Side-chain swaps in a minibinder against a hydrogenase maturation protease

The target, a hydrogenase maturation protease from Synechococcaceae: MTAVVIGFGNRLRRDDGAGQRLAEWLARRRRPGLVVRACHQLTPELVALLPAASRVLFIDASLALARPQLQPLLATPPSAAEPFSHALTPQQLLALAEQLLGAKPAAWQLLIPAHHLQLGEGLSPATAAACRAAWPLLRHWLKGDA

The starting binder, 75 residues long: MSEKEKEKEKELEEIRKAIREFSTKVVKKLMKYKEIAKKKGISEEEVKKFILEYLKDAEKIIKEFFEAEEKVERQ

Predicted complex (target, then binder):
């Protein structure tokens, strides 16, 4: 069974790129049985990765967070009014995967503290440190016991 | 930071918005296709296979497009 990691965020907005950065670092390790994507935003086509997956991890930057957090996610049904007119949340992507493809991977998110979101590249020192601190949580999830 | 970089960010964001709007329209049509296929007795597995193959190709195309944009920016 395949595990999927999707790191997302706008890397042209400083710390908002943290999820992508961590996903890129993971992808370079070329771990067997792991599919990794680093993307600017969640779009509906990403559900194509989920039918073969037993588990999925979303990596995202989060304001007002003191330390990295690894949390389970549940699918949230799409809003009846506007399900896809803007960028998706992980929970909405999960609901779409079930609705279109019957996919129900066990889902988690890894939240990385963000501090600076202004236009620009590169993580602040605090967020870079948070990415390093998040690595043990990521390794724990990769073992399948998260 | 530079005026050139700000203009490039704006252009990329417009392209991302257009792709998002297109993806939204396609997903709505795929949901309608599922409804029509169910009423016509097309198997759920055939419908899922078609949708999955389309979305796999679309995901790859979008990913490759933005990877090419990143390489141009690094030149």
């Amino acid at each position: 069974m395949t595990a999927v990691v999707i790191g997302f965020g706008n890397r042209l907005r400083r710390d908002d790129g943290a999820g992508q950065r961590l996903a890129e670092w993971l992808a370079r390790r070329r771990r067997p049985g792991l599919v990794v994507r680093a993307c600017h935003q969640l779009t509906p086509e990403l559900v194509a990765l989920l039918p073969a997956a037993s588990r999925v991890l979303f990596i995202d930057a989060s304001l007002a967070l003191a330390r990295p957090q690894l949390q389970p996610l549940l699918a949230t049904p799409p809003s009846a009014a506007e399900p896809f007119s803007h960028a998706l949340t992980p929970q909405q992507l999960l609901a779409l995967a079930e609705q279109l493809l019957g996919a129900k991977p066990a889902a988690w998110q890894l939240l990385i503290p963000a501090h600076h979101l202004q236009l620009g590249e590169g993580l602040s020192p605090a967020t870079a440190a948070a990415c390093r601190a998040a690595w043990p949580l990521l390794r724990h999830w990769l073992k399948g016991d998260a | 930071m530079s005026e050139k970089e700000k203009e490039k960010e704006k252009e990329l964001e417009e392209i991302r918005k257009a792709i998002r709007e297109f993806s939204t329209k396609v997903v709505k049509k795929l949901m309608k296709y599922k409804e029509i296929a169910k009423k016509k007795g097309i198997s759920e597995e055939e419908v899922k296979k078609f949708i999955l193959e389309y979305l796999k190709d679309a995901e790859k195309i979008i990913k490759e497009f933005f990877e090419a944009e990143e390489k141009v920016e690094r030149q």

The binder laid two helices across a site of mixed character. The target offered nonpolar surface at P44, A48, F84, L96, L100 and L101, polar groups at H40, Q41 and E45, and loops in which L12 and L119 lay among the charged R11, R13 and E121. All structures here were computed, and every verdict on binding is a prediction from a modelled interface, not a measurement. Each variant was made from the baseline, the best design up to that point, and compared with it.

Swapping V to F at position 27, in the first helix, was predicted to impair binding. The valine had rested against target P44 and L96, and the phenylalanine kept both while reaching F84 and L100. Wider contact did not help, perhaps because the rigid ring was too bulky to sit comfortably there.

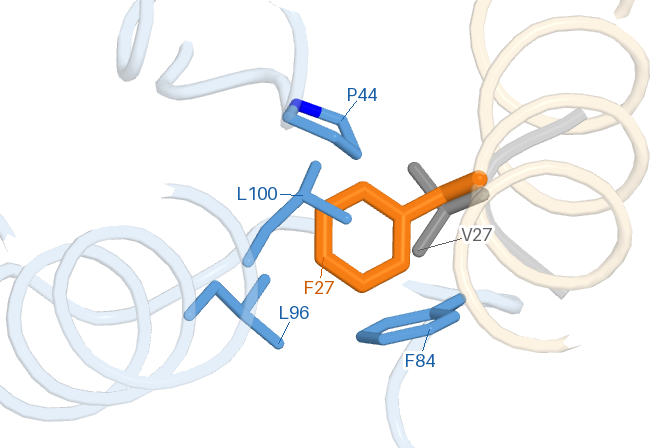
V to F at position 27, with the old side chain in gray, the new one in orange, and target P44, F84, L96 and L100 in blue. Each close-up shows one of several predicted models, with close polar atoms joined by dashes; some don't hold up in repeat predictions, and the text doesn't count them.

With L to Y at position 30, also in the first helix, the modelled interface deteriorated sharply. The leucine had only grazed target L100. The tyrosine variant could not be placed on the target with confidence, so poor accommodation of the large ring is only a possible explanation.

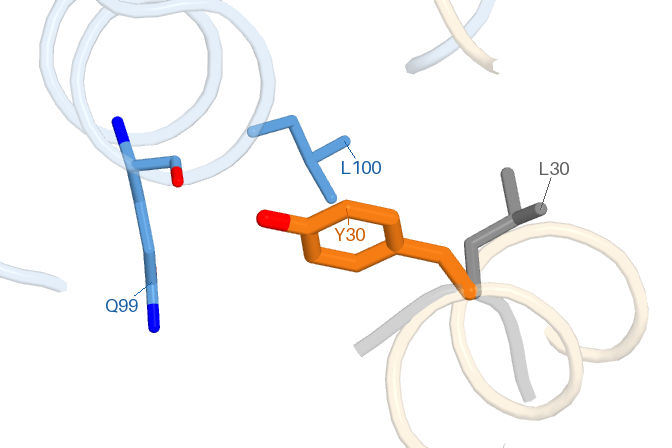
L to Y at position 30, with the variant laid onto the earlier pose beside target Q99 and L100.

A variant with V to L at position 27 outperformed the baseline in silico and replaced it. Leucine kept target P44 and L96 and added F84, suggesting that a flexible aliphatic chain could extend the packing where a ring fitted poorly. The pose also shifted: binder E9 formed a salt bridge with target R13 and binder L30 settled against target L100, while binder R20 lost its hydrogen bond to target Q41. The benefit may therefore have been partly indirect.

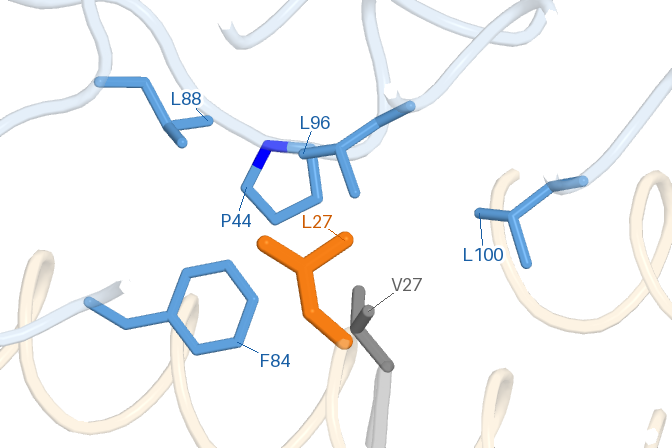
V to L at position 27, among target P44, F84, L88, L96 and L100.

The swap of L to Q at position 12, in the first helix, was predicted to destabilize the complex. Neither side chain touched the target steadily, so direct contacts did not explain the result. The binder did shift, gaining hydrogen bonds to target Q41 and E45 but losing some packing on Q41, P44 and L100.

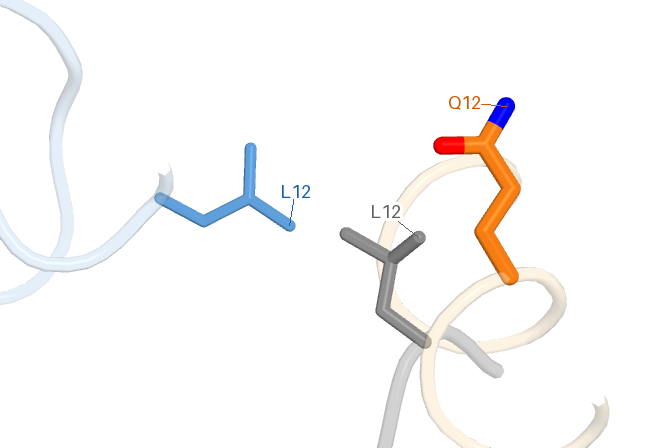
L to Q at binder position 12, shown with the target's own L12.

Changing E to F at position 73, near the end of the second helix, was predicted to improve binding. The glutamate had touched target L12 while sitting close to the like charge of E121. Phenylalanine lay against target L12, L119, G120 and E121, and binder K8 and L12 also came to rest on target L119. The swap probably both relieved repulsion and covered nonpolar loop surface. F73 joined L27 in the baseline.

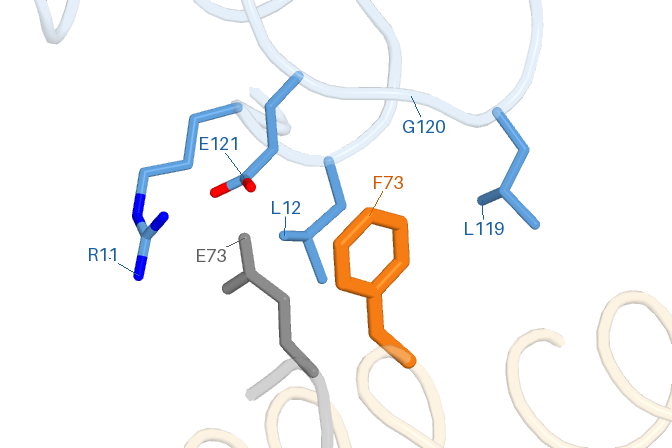
E to F at position 73, with target R11, L12, L119, G120 and E121.

The variant carrying V to S at position 26 was predicted to bind worse. From the first helix, the valine had leaned on target P44, whereas serine made no lasting contact. A proline ring offers a nonpolar face, which a small hydroxyl side chain was probably ill suited to cover.

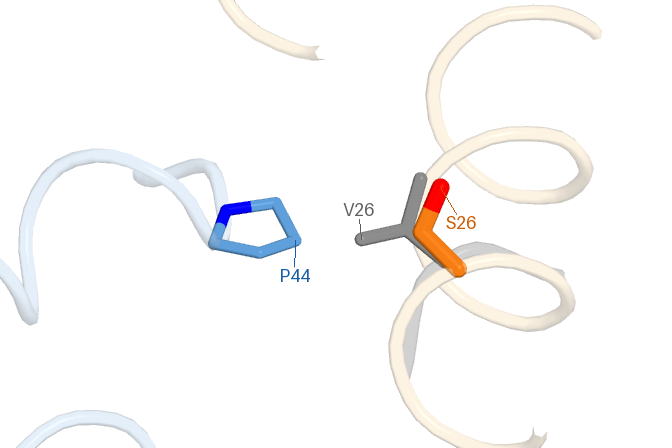
V to S at position 26, beside target P44.

Two swaps together, L to F at position 12 and L to H at position 55, underperformed by a wide margin in silico. Binder position 12 lost its contact with target L119. In the second helix, H55 kept target E45 and V47 but exchanged P44 for A48. A more polar side chain may have suited that patch poorly, though the two effects could not be separated.

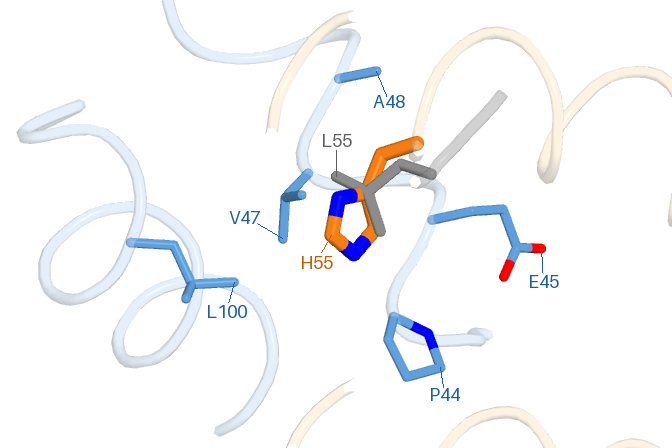
L to H at position 55, with target P44, E45, V47, A48 and L100.

Combining R to N at position 20 with L to V at position 27 was predicted to stabilize the complex, and both swaps were carried forward. The arginine, in the first helix, had lain against target H86 and A87. The shorter asparagine kept H86 and hydrogen-bonded to Q41, a natural partner for an amide. Valine retained target P44 and L96 but gave up F84 and L88. Since leucine had earlier beaten valine, N20 is a tempting explanation, but it was never tested alone and the background had changed.

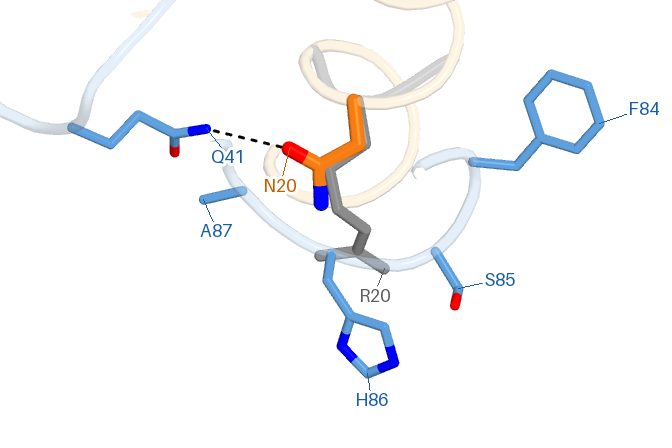
R to N at position 20, with target Q41, F84, S85, H86 and A87.

The pairing of K to G at position 48 and L to F at position 52, both in the second helix, was predicted to bind far worse. Glycine all but lost the lysine's contact with target L101, while phenylalanine kept target A48 and L101 and added P51. Farther away, the salt bridge from binder E9 to target R13 disappeared. Glycine may have loosened the helix, or the ring may have disturbed the fit.

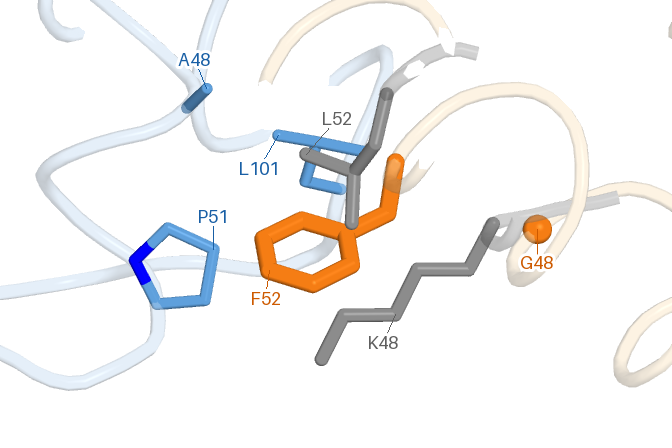
K to G at position 48 and L to F at position 52, with target A48, P51 and L101.

When V to I at position 27 accompanied F to D at position 73, the modelled interface deteriorated greatly. Isoleucine touched target P44 and L96 just as valine had. Aspartate, however, held none of the ring's contacts with target L12, L119, G120 and E121, and the pose moved. That loss, with an acid returned to position 73, was a plausible cause, although a cost from isoleucine could not be excluded.

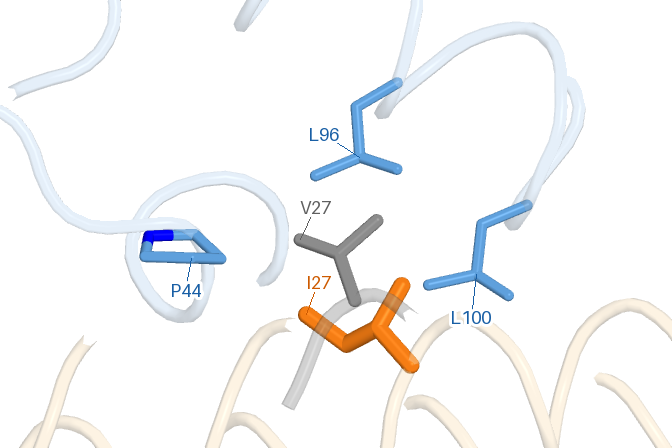
V to I at position 27, with target P44, L96 and L100.

Swapping L to N at position 30 left predicted binding about the same, and the baseline stood. Asparagine still touched target L100, although binder K34 no longer packed there. Set beside the tyrosine result, this suggested that the position tolerated polarity more readily than bulk.

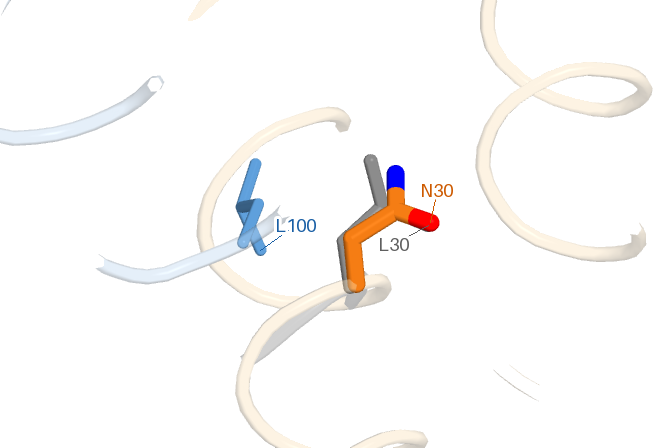
L to N at position 30, beside target L100.

A variant with L to F at position 55 roughly matched the baseline in silico and was not kept. The ring preserved the contacts with target P44 and E45 and added V47 and L100. Losses elsewhere, including the salt bridge from binder E70 to target R11, may have offset the extra packing.

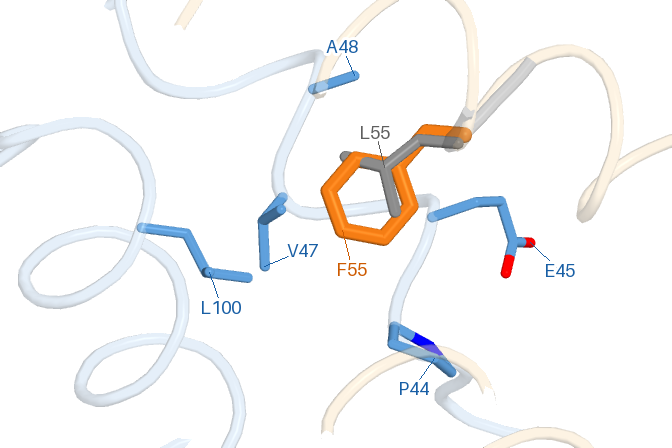
L to F at position 55, with target P44, E45, V47, A48 and L100.

The swap of I to K at position 42 had no clear effect on predicted binding. This residue sat in the loop between the binder's helices, and neither side chain engaged the target steadily, which probably explains why the new charge mattered little. Isoleucine stayed.

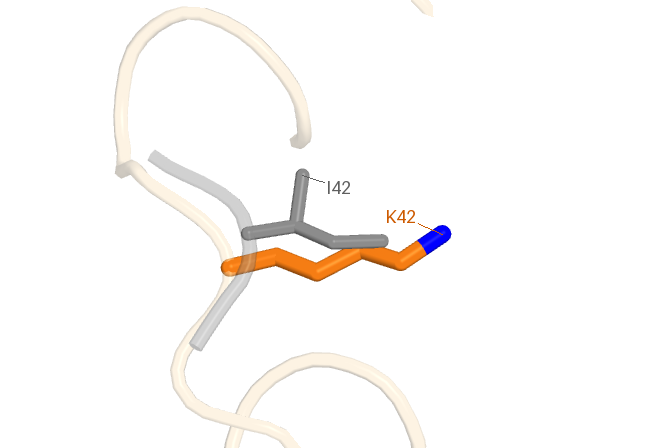
I to K at position 42, with no target residue near enough to be drawn.

With L to V at position 52, the modelled interface neither improved nor deteriorated appreciably. The shorter chain kept target L101 but let go of A48. Binder L55 picked up target V47 and A48, possibly making up the difference. The baseline was unchanged.

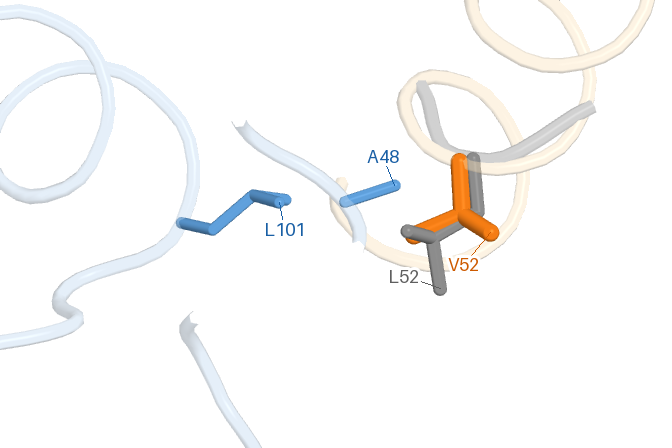
L to V at position 52, with target A48 and L101.

Together, K to I at position 48 and R to I at position 74 were predicted to destabilize the complex severely. Binder I48 still touched target L101. At the end of the second helix, R74 had formed a salt bridge with target E121 despite the nearby positive charge of target R11, and isoleucine traded this for contact with target L12. The pose shifted, and binder N20 lost its hydrogen bond to target Q41. The charge pair may have helped position the binder, but neither swap was tested singly.

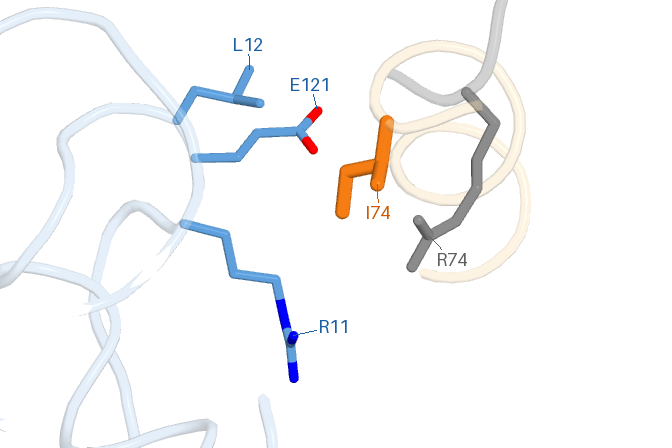
R to I at position 74, with the old binder laid onto the new pose near target R11, L12 and E121.

The variant combining T to E at position 24 and M to F at position 31 was predicted to bind about as well as the baseline. Both sites lay in the first helix. Glutamate touched target F84 as threonine had, and phenylalanine added target L96 to the methionine's Q99 and L100. The extra reach brought no evident net gain, and neither swap was retained.

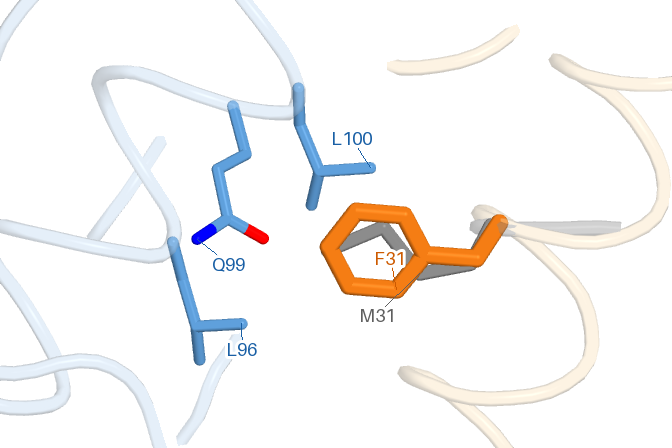
M to F at position 31, with target L96, Q99 and L100.

Changing S to I at position 23, in the first helix, made little difference in silico. Serine had touched target P44, and isoleucine extended to T43 and L88 as well. Meanwhile binder V27 lost target P44 and binder I51 lost target L101, so the packing seemed mainly to have been redistributed. Serine remained in the baseline.

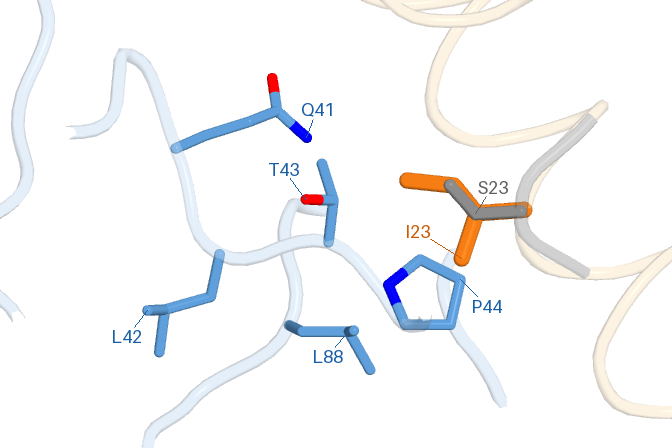
S to I at position 23, with target Q41, L42, T43, P44 and L88.

The swap of L to E at position 52 was predicted to be roughly neutral and was not adopted. Like valine before it, glutamate kept target L101 and lost A48. Tolerance of a charge suggested a partly exposed position at the rim of the interface.

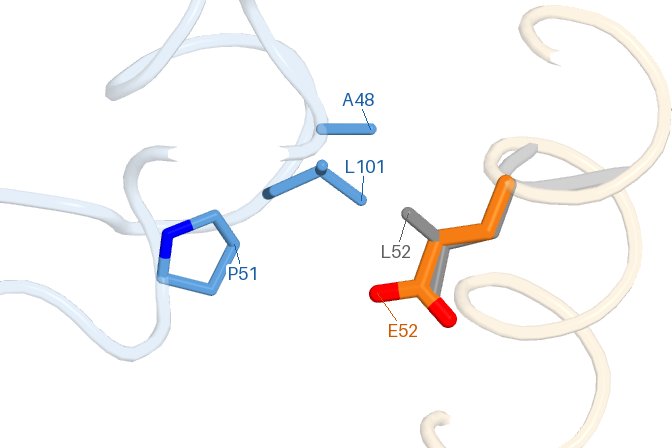
L to E at position 52, with target A48 and L101.

Swapping L to K at position 55 was predicted to impair binding greatly. Leucine had lain against target P44 and E45, whereas lysine touched E45 and A48, leaving the proline and forming no salt bridge with the glutamate. Because phenylalanine had been tolerated here, the position probably needed nonpolar surface, despite the acid next to it.

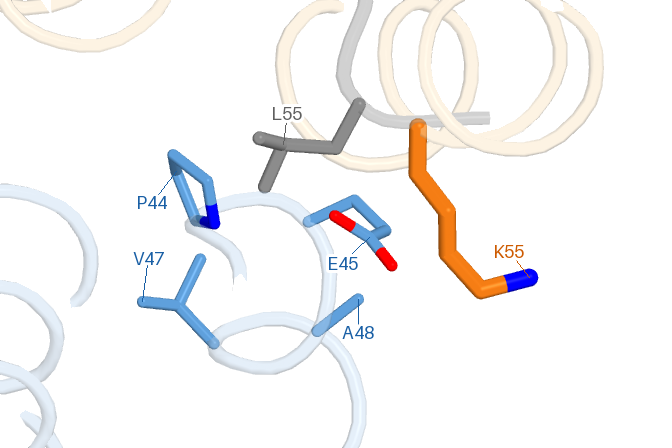
L to K at position 55, with target P44, E45, V47 and A48.

The best design overall carried R to N at position 20 and E to F at position 73, with position 27 back at its original valine. It was predicted to bind far better than the starting binder, and its interface was modelled with confidence.

Its sequence: MSEKEKEKEKELEEIRKAINEFSTKVVKKLMKYKEIAKKKGISEEEVKKFILEYLKDAEKIIKEFFEAEEKVFRQ

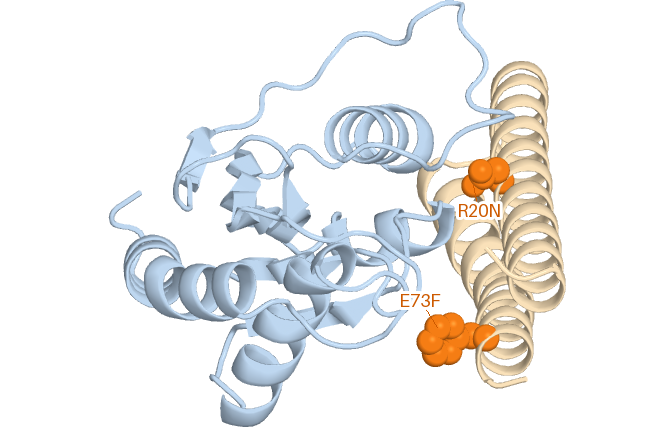
The final complex, with the target in pale blue, the binder in pale orange, and the side chains that differ from the start as orange spheres.

Against this target, the predictions favored a nonpolar core over target P44, L96 and L100. That meant valine rather than serine at binder position 26, valine or leucine at 27, and leucine or phenylalanine at 55. They also favored a second patch, with an aromatic ring at binder position 73 covering target L12 and the loop from L119 to E121. Around these patches, the best model held a hydrogen bond from binder N20 to target Q41 and salt bridges from binder E9, E70 and R74 to target R13, R11 and E121, respectively, although the individual value of these links was not established.

Binder positions 23, 24, 31, 42 and 52 accepted at least some change with little predicted effect. The predictions disfavored the aromatic rings tried at 27 and 30, glutamine at 12, lysine at 55 and an acid at 73. On weaker evidence, drawn only from paired swaps, they favored keeping binder K48 and R74. Extra bulk in the core brought no dependable predicted gain, even when it reached more of the target.